# Shaping a nanobody against the helical face of a bacterial GTP-binding protein

A tyrosine stood out on the target, a GTP-binding protein from Pseudomonadota. It lay on a helical surface rich in glutamates, beside a short loop, and the starting nanobody reached it with both CDR2 and CDR3. The structures and binding effects described here, however plausible, were computed and never measured.

Target sequence, possibly one domain of the protein: MIEKHDLHHEFPEHYDRIHELKISNSHFAHLFEEYHSVNREILRIEEGVENTTDEYLEELKKKRLLLKDKLYGIITNT

Starting nanobody: QVQLVESGGGSVQAGGSLRLSCAASGSISDLGAVAWFRQAPGKGREGVAVINLIRHYSDAVKGRFTISQDNAKNTLYLQMNSLKPEDTAMYYCAATRYFIGYSRLFRLDGYDYWGQGTQVTVSS

Residues were numbered sequentially along each chain, without an antibody numbering scheme. Each variant carried one change and was compared with the working design, the best found up to that point.

## The CDR2 contact and the edge of CDR3

Ile54Gly, in the binder's CDR2, weakened the modelled interaction. The isoleucine had rested against target Glu55 and Tyr56, whereas the glycine variant could not be placed on the target with confidence. Glycine removes the side chain and loosens the backbone, and either effect could have mattered.

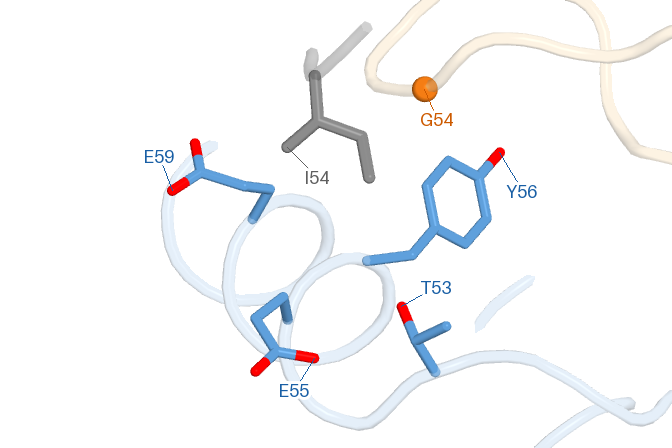
Ile54Gly beside target Glu55 and Tyr56, with the old side chain in gray, the new one in orange and target residues in blue. Only one of the repeated predictions is pictured each time, with dashes for its possible hydrogen bonds; only those that persist from model to model count as bonds in the text.

Ile54Ala also gave a weaker modelled interaction, again without a reliable binding geometry. Alanine is less flexible than glycine but offers only a methyl group, so the two results together suggested that the bulk of isoleucine against Glu55 and Tyr56 was what counted.

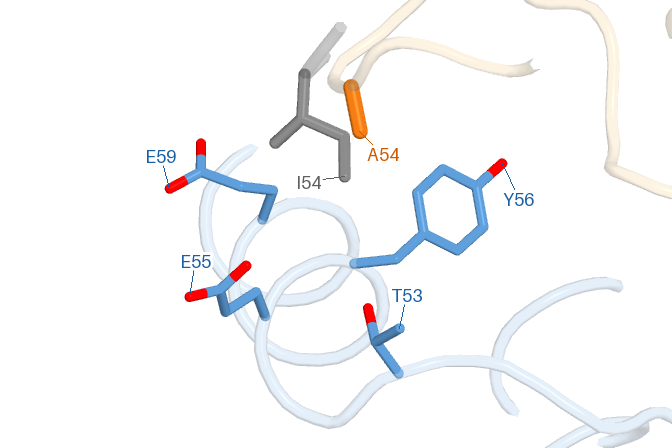
Ile54Ala near target Glu55, Tyr56 and Glu59.

With Ser103Ala, in CDR3, the modelled interaction held steady. Serine had hydrogen-bonded to Glu50 in the target's loop, which alanine only grazed. That bond apparently contributed little, as is common where water can take its place. Serine was kept.

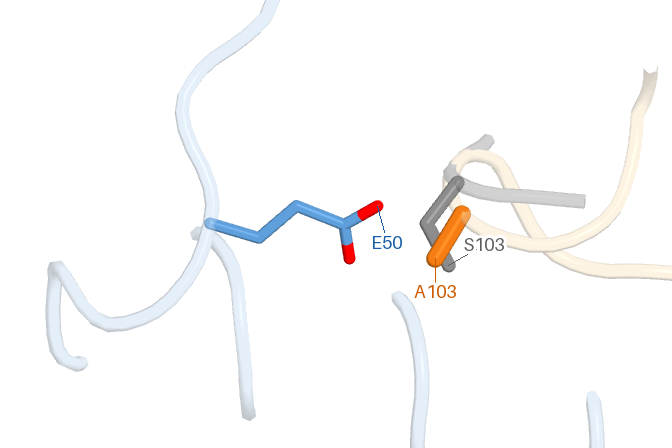
Ser103Ala next to target Glu50.

Back in CDR2, Leu53Gln made the modelled interaction weaker. Leucine had nestled among target Tyr56, Glu59, Leu60 and Lys63, and with glutamine no dependable complex emerged. Glutamate and lysine have nonpolar stems beneath their charged tips, so this patch was probably greasy enough to disfavor an amide.

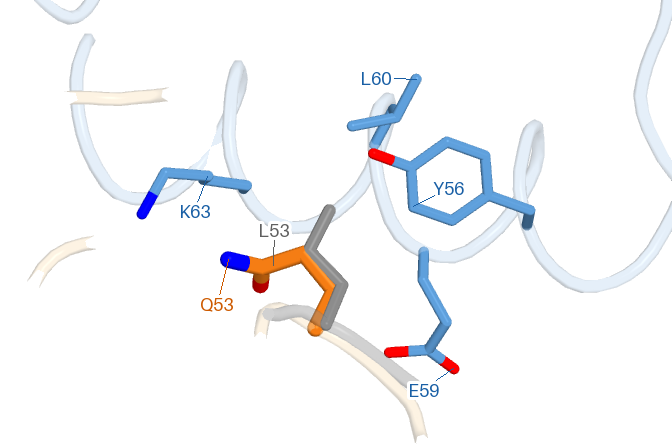
Leu53Gln among target Tyr56, Glu59, Leu60 and Lys63.

## CDR3 along the helices

The modelled interaction weakened with Phe99Leu. The binder's phenylalanine had lain against target Ser37, Val38, Glu41 and Leu60, but the leucine variant's placement was uncertain. Hydrophobicity alone seemed insufficient here, perhaps because a branched side chain fitted less well than a flat ring.

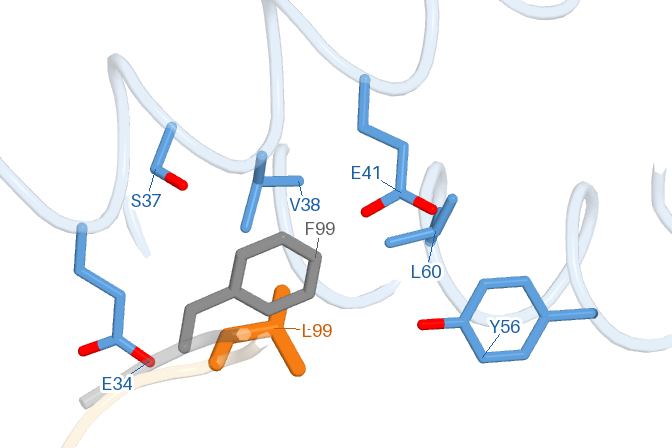
Phe99Leu facing target Ser37, Val38, Glu41 and Leu60.

Arg97Leu made no appreciable difference to the modelled interaction. Arginine had only brushed target His30, and leucine made no lasting contact, so there was apparently little to lose. Arginine stayed.

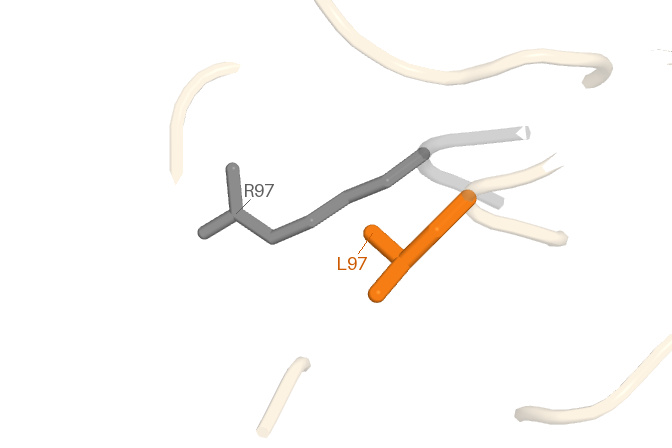
Arg97Leu, with no target residue near enough to be drawn.

Phe99His strengthened the modelled interaction and entered the working design. Histidine still lay against target Ser37 and Val38, gave up Leu60, and formed a hydrogen bond to Glu41, along with a backbone hydrogen bond to Glu34. Elsewhere, binder Tyr102 gained contact with target Thr52, while binder Asn52 lost its hydrogen bond to Tyr56. Histidine probably suited this partly polar site because it combined a flat ring with nitrogens able to pair with a carboxylate.

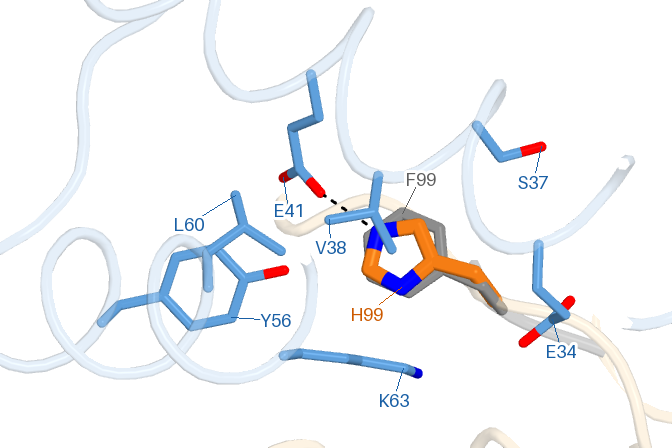
Phe99His with target Glu34, Ser37, Val38, Glu41 and Leu60.

## CDR3 beside the target's loop

A weaker modelled interaction followed Tyr102Thr. Threonine preserved the backbone hydrogen bond to target Glu41 and the contact with Tyr56, but no longer reached Thr52. Binder Asn52 regained its bond to Tyr56 and settled against it, yet this did not compensate. The small, polar threonine may have covered too little surface.

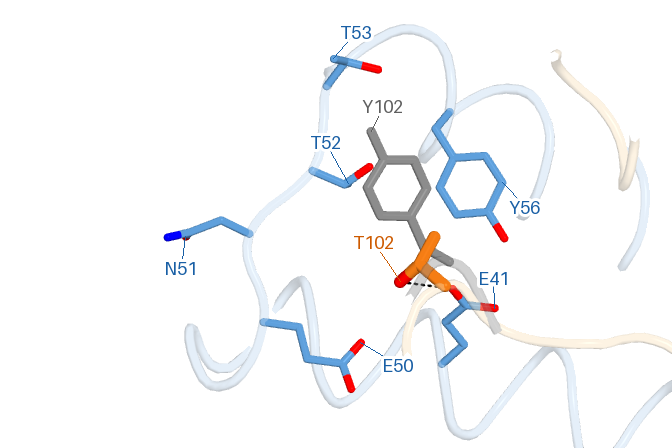
Tyr102Thr near target Glu41, Thr52 and Tyr56.

Gly101Tyr produced a stronger modelled interaction and was carried forward alongside His99. Glycine had scarcely met target Glu41 and Tyr56, whereas the new ring lay against Glu41 and Arg44. Hydrogen bonds from binder Asn52 to Tyr56 and from Ser103 to Glu50 also returned. Aromatic rings pack well along long charged side chains, and this one probably occupied surface that glycine had left bare.

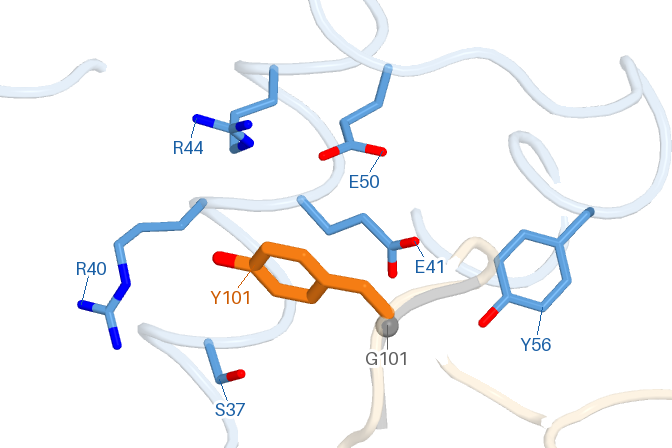
Gly101Tyr beside target Glu41, Arg44 and Tyr56.

Tyr101Phe left the modelled interaction essentially unchanged. Phenylalanine maintained the contacts with target Glu41 and Arg44 and also touched Arg40, implying that the hydroxyl was dispensable. Tyrosine remained in the working design.

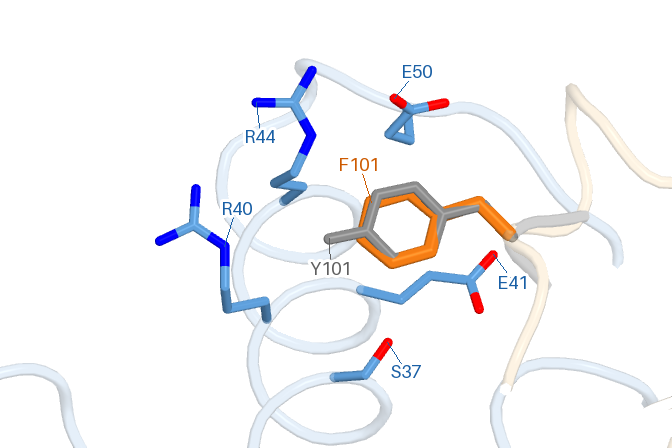
Tyr101Phe against target Arg40, Glu41 and Arg44.

With Tyr101Leu, the modelled interaction became much weaker. Leucine met target Glu41 but not Arg44, and binder Ser103 lost its bond to Glu50. Since both aromatic residues had reached Arg44, the likely requirement was a broad ring, which can interact favorably with arginine's flat, positive end.

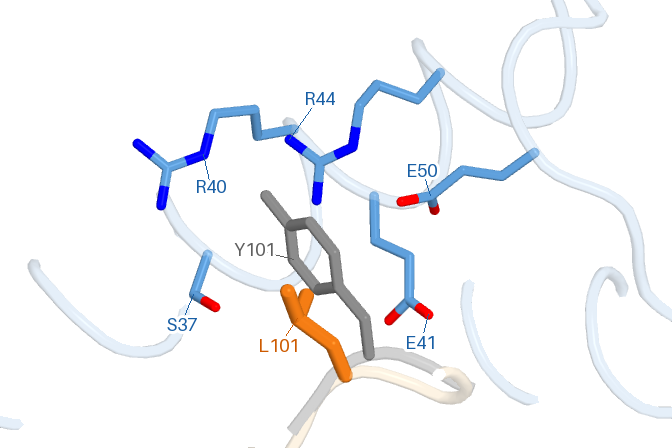
Tyr101Leu near target Glu41 and Arg44.

The modelled interaction was about as strong after Tyr102Ile, which was not adopted. Isoleucine retained the backbone bond to target Glu41 and the contact with Tyr56. It traded Thr52 for packing and a backbone hydrogen bond at Glu50, while binder Ser103 let go of that glutamate. A ring therefore seemed unnecessary here. Isoleucine may have supplied nonpolar bulk that threonine lacked, although the two were tried in different working designs.

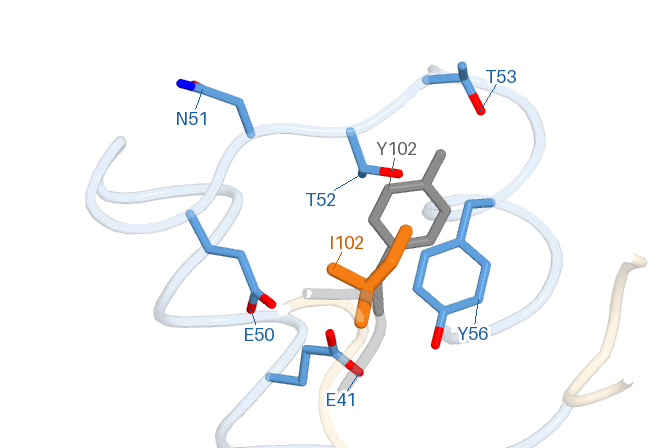
Tyr102Ile among target Glu41, Glu50, Thr52 and Tyr56.

Ser103Lys neither strengthened nor weakened the modelled interaction noticeably. In place of serine's hydrogen bond, lysine lay along target Glu50 and formed a salt bridge with it, but also approached the positive Arg44. Attraction and repulsion may have cancelled, or, as alanine had suggested, this position simply mattered little. Serine was again retained.

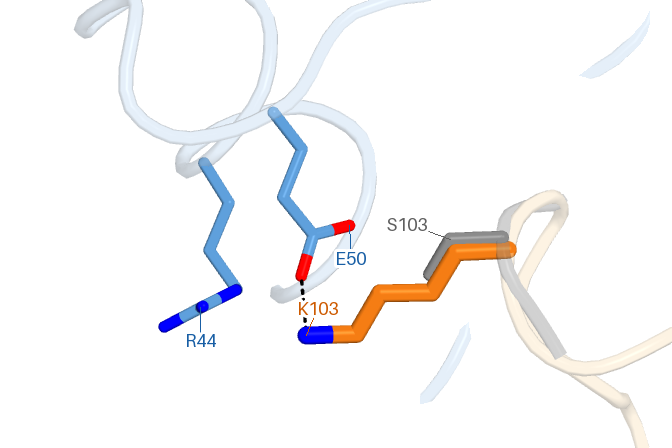
Ser103Lys with target Arg44 and Glu50.

## CDR1 and the region around Lys63

Gly32Arg, in CDR1, made the modelled interaction stronger and joined the working design. Glycine had made no consistent contact, while arginine rested on target Glu34 and formed a salt bridge with it. The new pairing apparently outweighed both the nearby positive charge of target Lys63 and the loss of packing between binder Arg97 and His30.

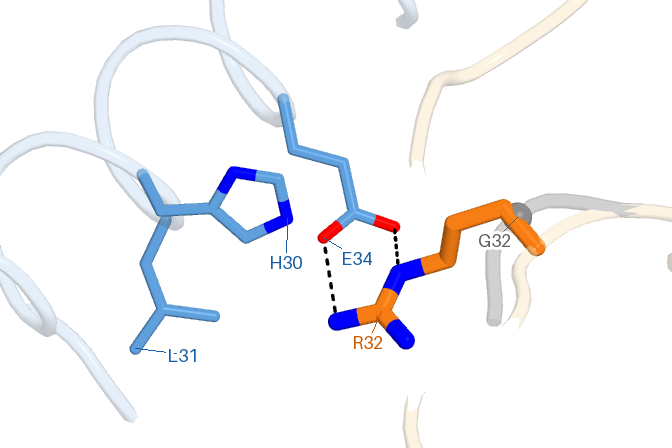
Gly32Arg near target His30, Leu31 and Glu34.

Leu53Phe had little effect on the modelled interaction, and leucine stayed. The ring occupied the same patch of target Tyr56, Glu59, Leu60 and Lys63. Elsewhere in the binder, Tyr101 gained contact with Glu50, Arg32 no longer lay close to Lys63, and Tyr98 lost touch with His30. Taken with the glutamine result, this suggested that nonpolar character mattered more at position 53 than exact shape.

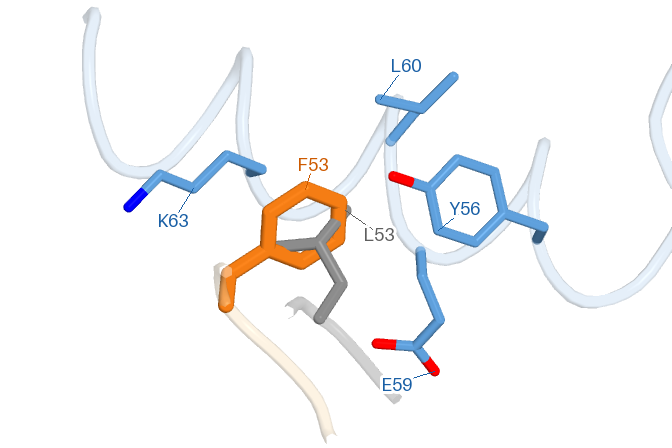
Leu53Phe among target Tyr56, Glu59, Leu60 and Lys63.

After Arg97Lys, the modelled interaction was much as before. By this stage arginine had a backbone hydrogen bond to target His30, which dwindled to a glancing contact with lysine. As with leucine earlier, the position appeared tolerant, and arginine was left in place.

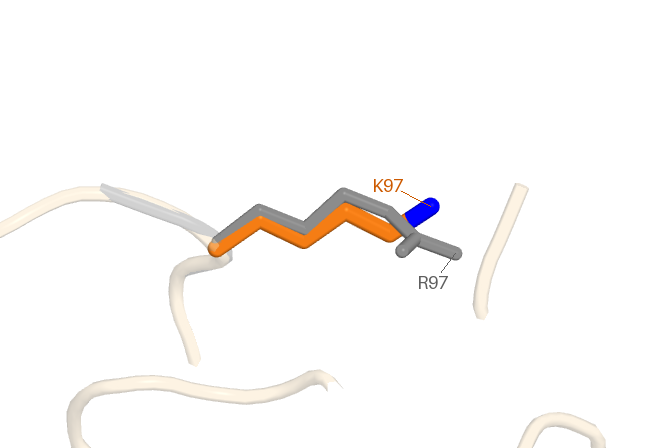
Arg97Lys, with no target residue within drawing range.

Arg32Asp left the modelled interaction at a similar strength and was not taken up. Reversing the charge exchanged the partners, so that aspartate formed a salt bridge with target Lys63 and sat near the like-charged Glu34. Binder His99 also gained a hydrogen bond to Lys63 and recovered its backbone bond to Glu34, which had lapsed. With opposite charges so close together on the target, either sign apparently found a partner at some cost.

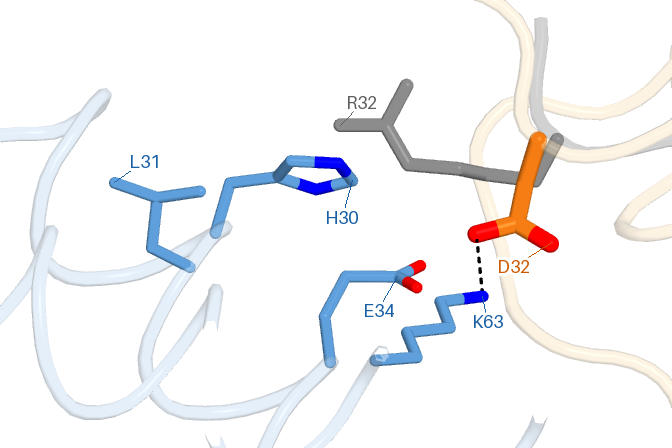
Arg32Asp with target Glu34 and Lys63.

## What the target asked of a binder

The best design combined Gly32Arg, Phe99His and Gly101Tyr. Its modelled interaction was much stronger than that of the starting nanobody, and its interface was predicted with confidence.

Final nanobody: QVQLVESGGGSVQAGGSLRLSCAASGSISDLRAVAWFRQAPGKGREGVAVINLIRHYSDAVKGRFTISQDNAKNTLYLQMNSLKPEDTAMYYCAATRYHIYYSRLFRLDGYDYWGQGTQVTVSS

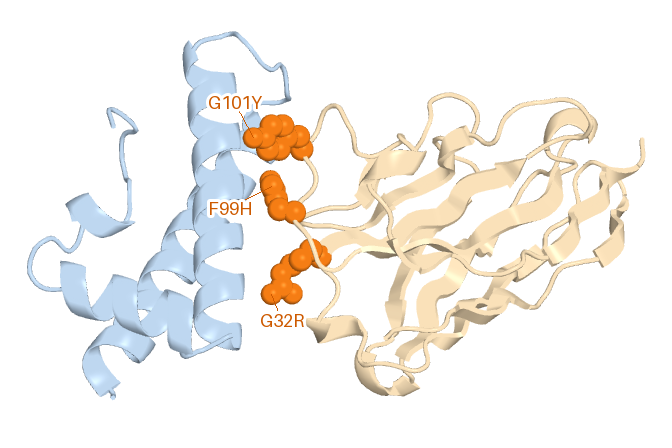
The whole final complex, with the target in pale blue, the binder in pale orange and side chains that differ from the start as orange spheres.

Around target Tyr56, the predictions favored substantial nonpolar side chains in CDR2: leucine or phenylalanine at binder position 53 and isoleucine at 54. Binder Asn52 and His56 also contacted this tyrosine but were never varied.

In CDR3, they favored histidine at 99, lying on target Ser37 and Val38 and hydrogen-bonding to Glu41, and tyrosine or phenylalanine at 101, against Glu41 and Arg44. Position 102 accepted tyrosine or isoleucine, with its backbone bonded to Glu41. In CDR1, arginine at 32 was preferred to glycine, and aspartate served about equally well, the former pairing with target Glu34 and the latter with Lys63. Binder positions 97 and 103 tolerated every change tried.

The predictions argued against shrinking binder Ile54, putting glutamine at 53 or threonine at 102, and replacing the ring at 99 or, above all, at 101 with leucine. Despite its many charges, this surface was predicted to reward mainly close packing by rings and nonpolar side chains, supported by well-placed polar contacts.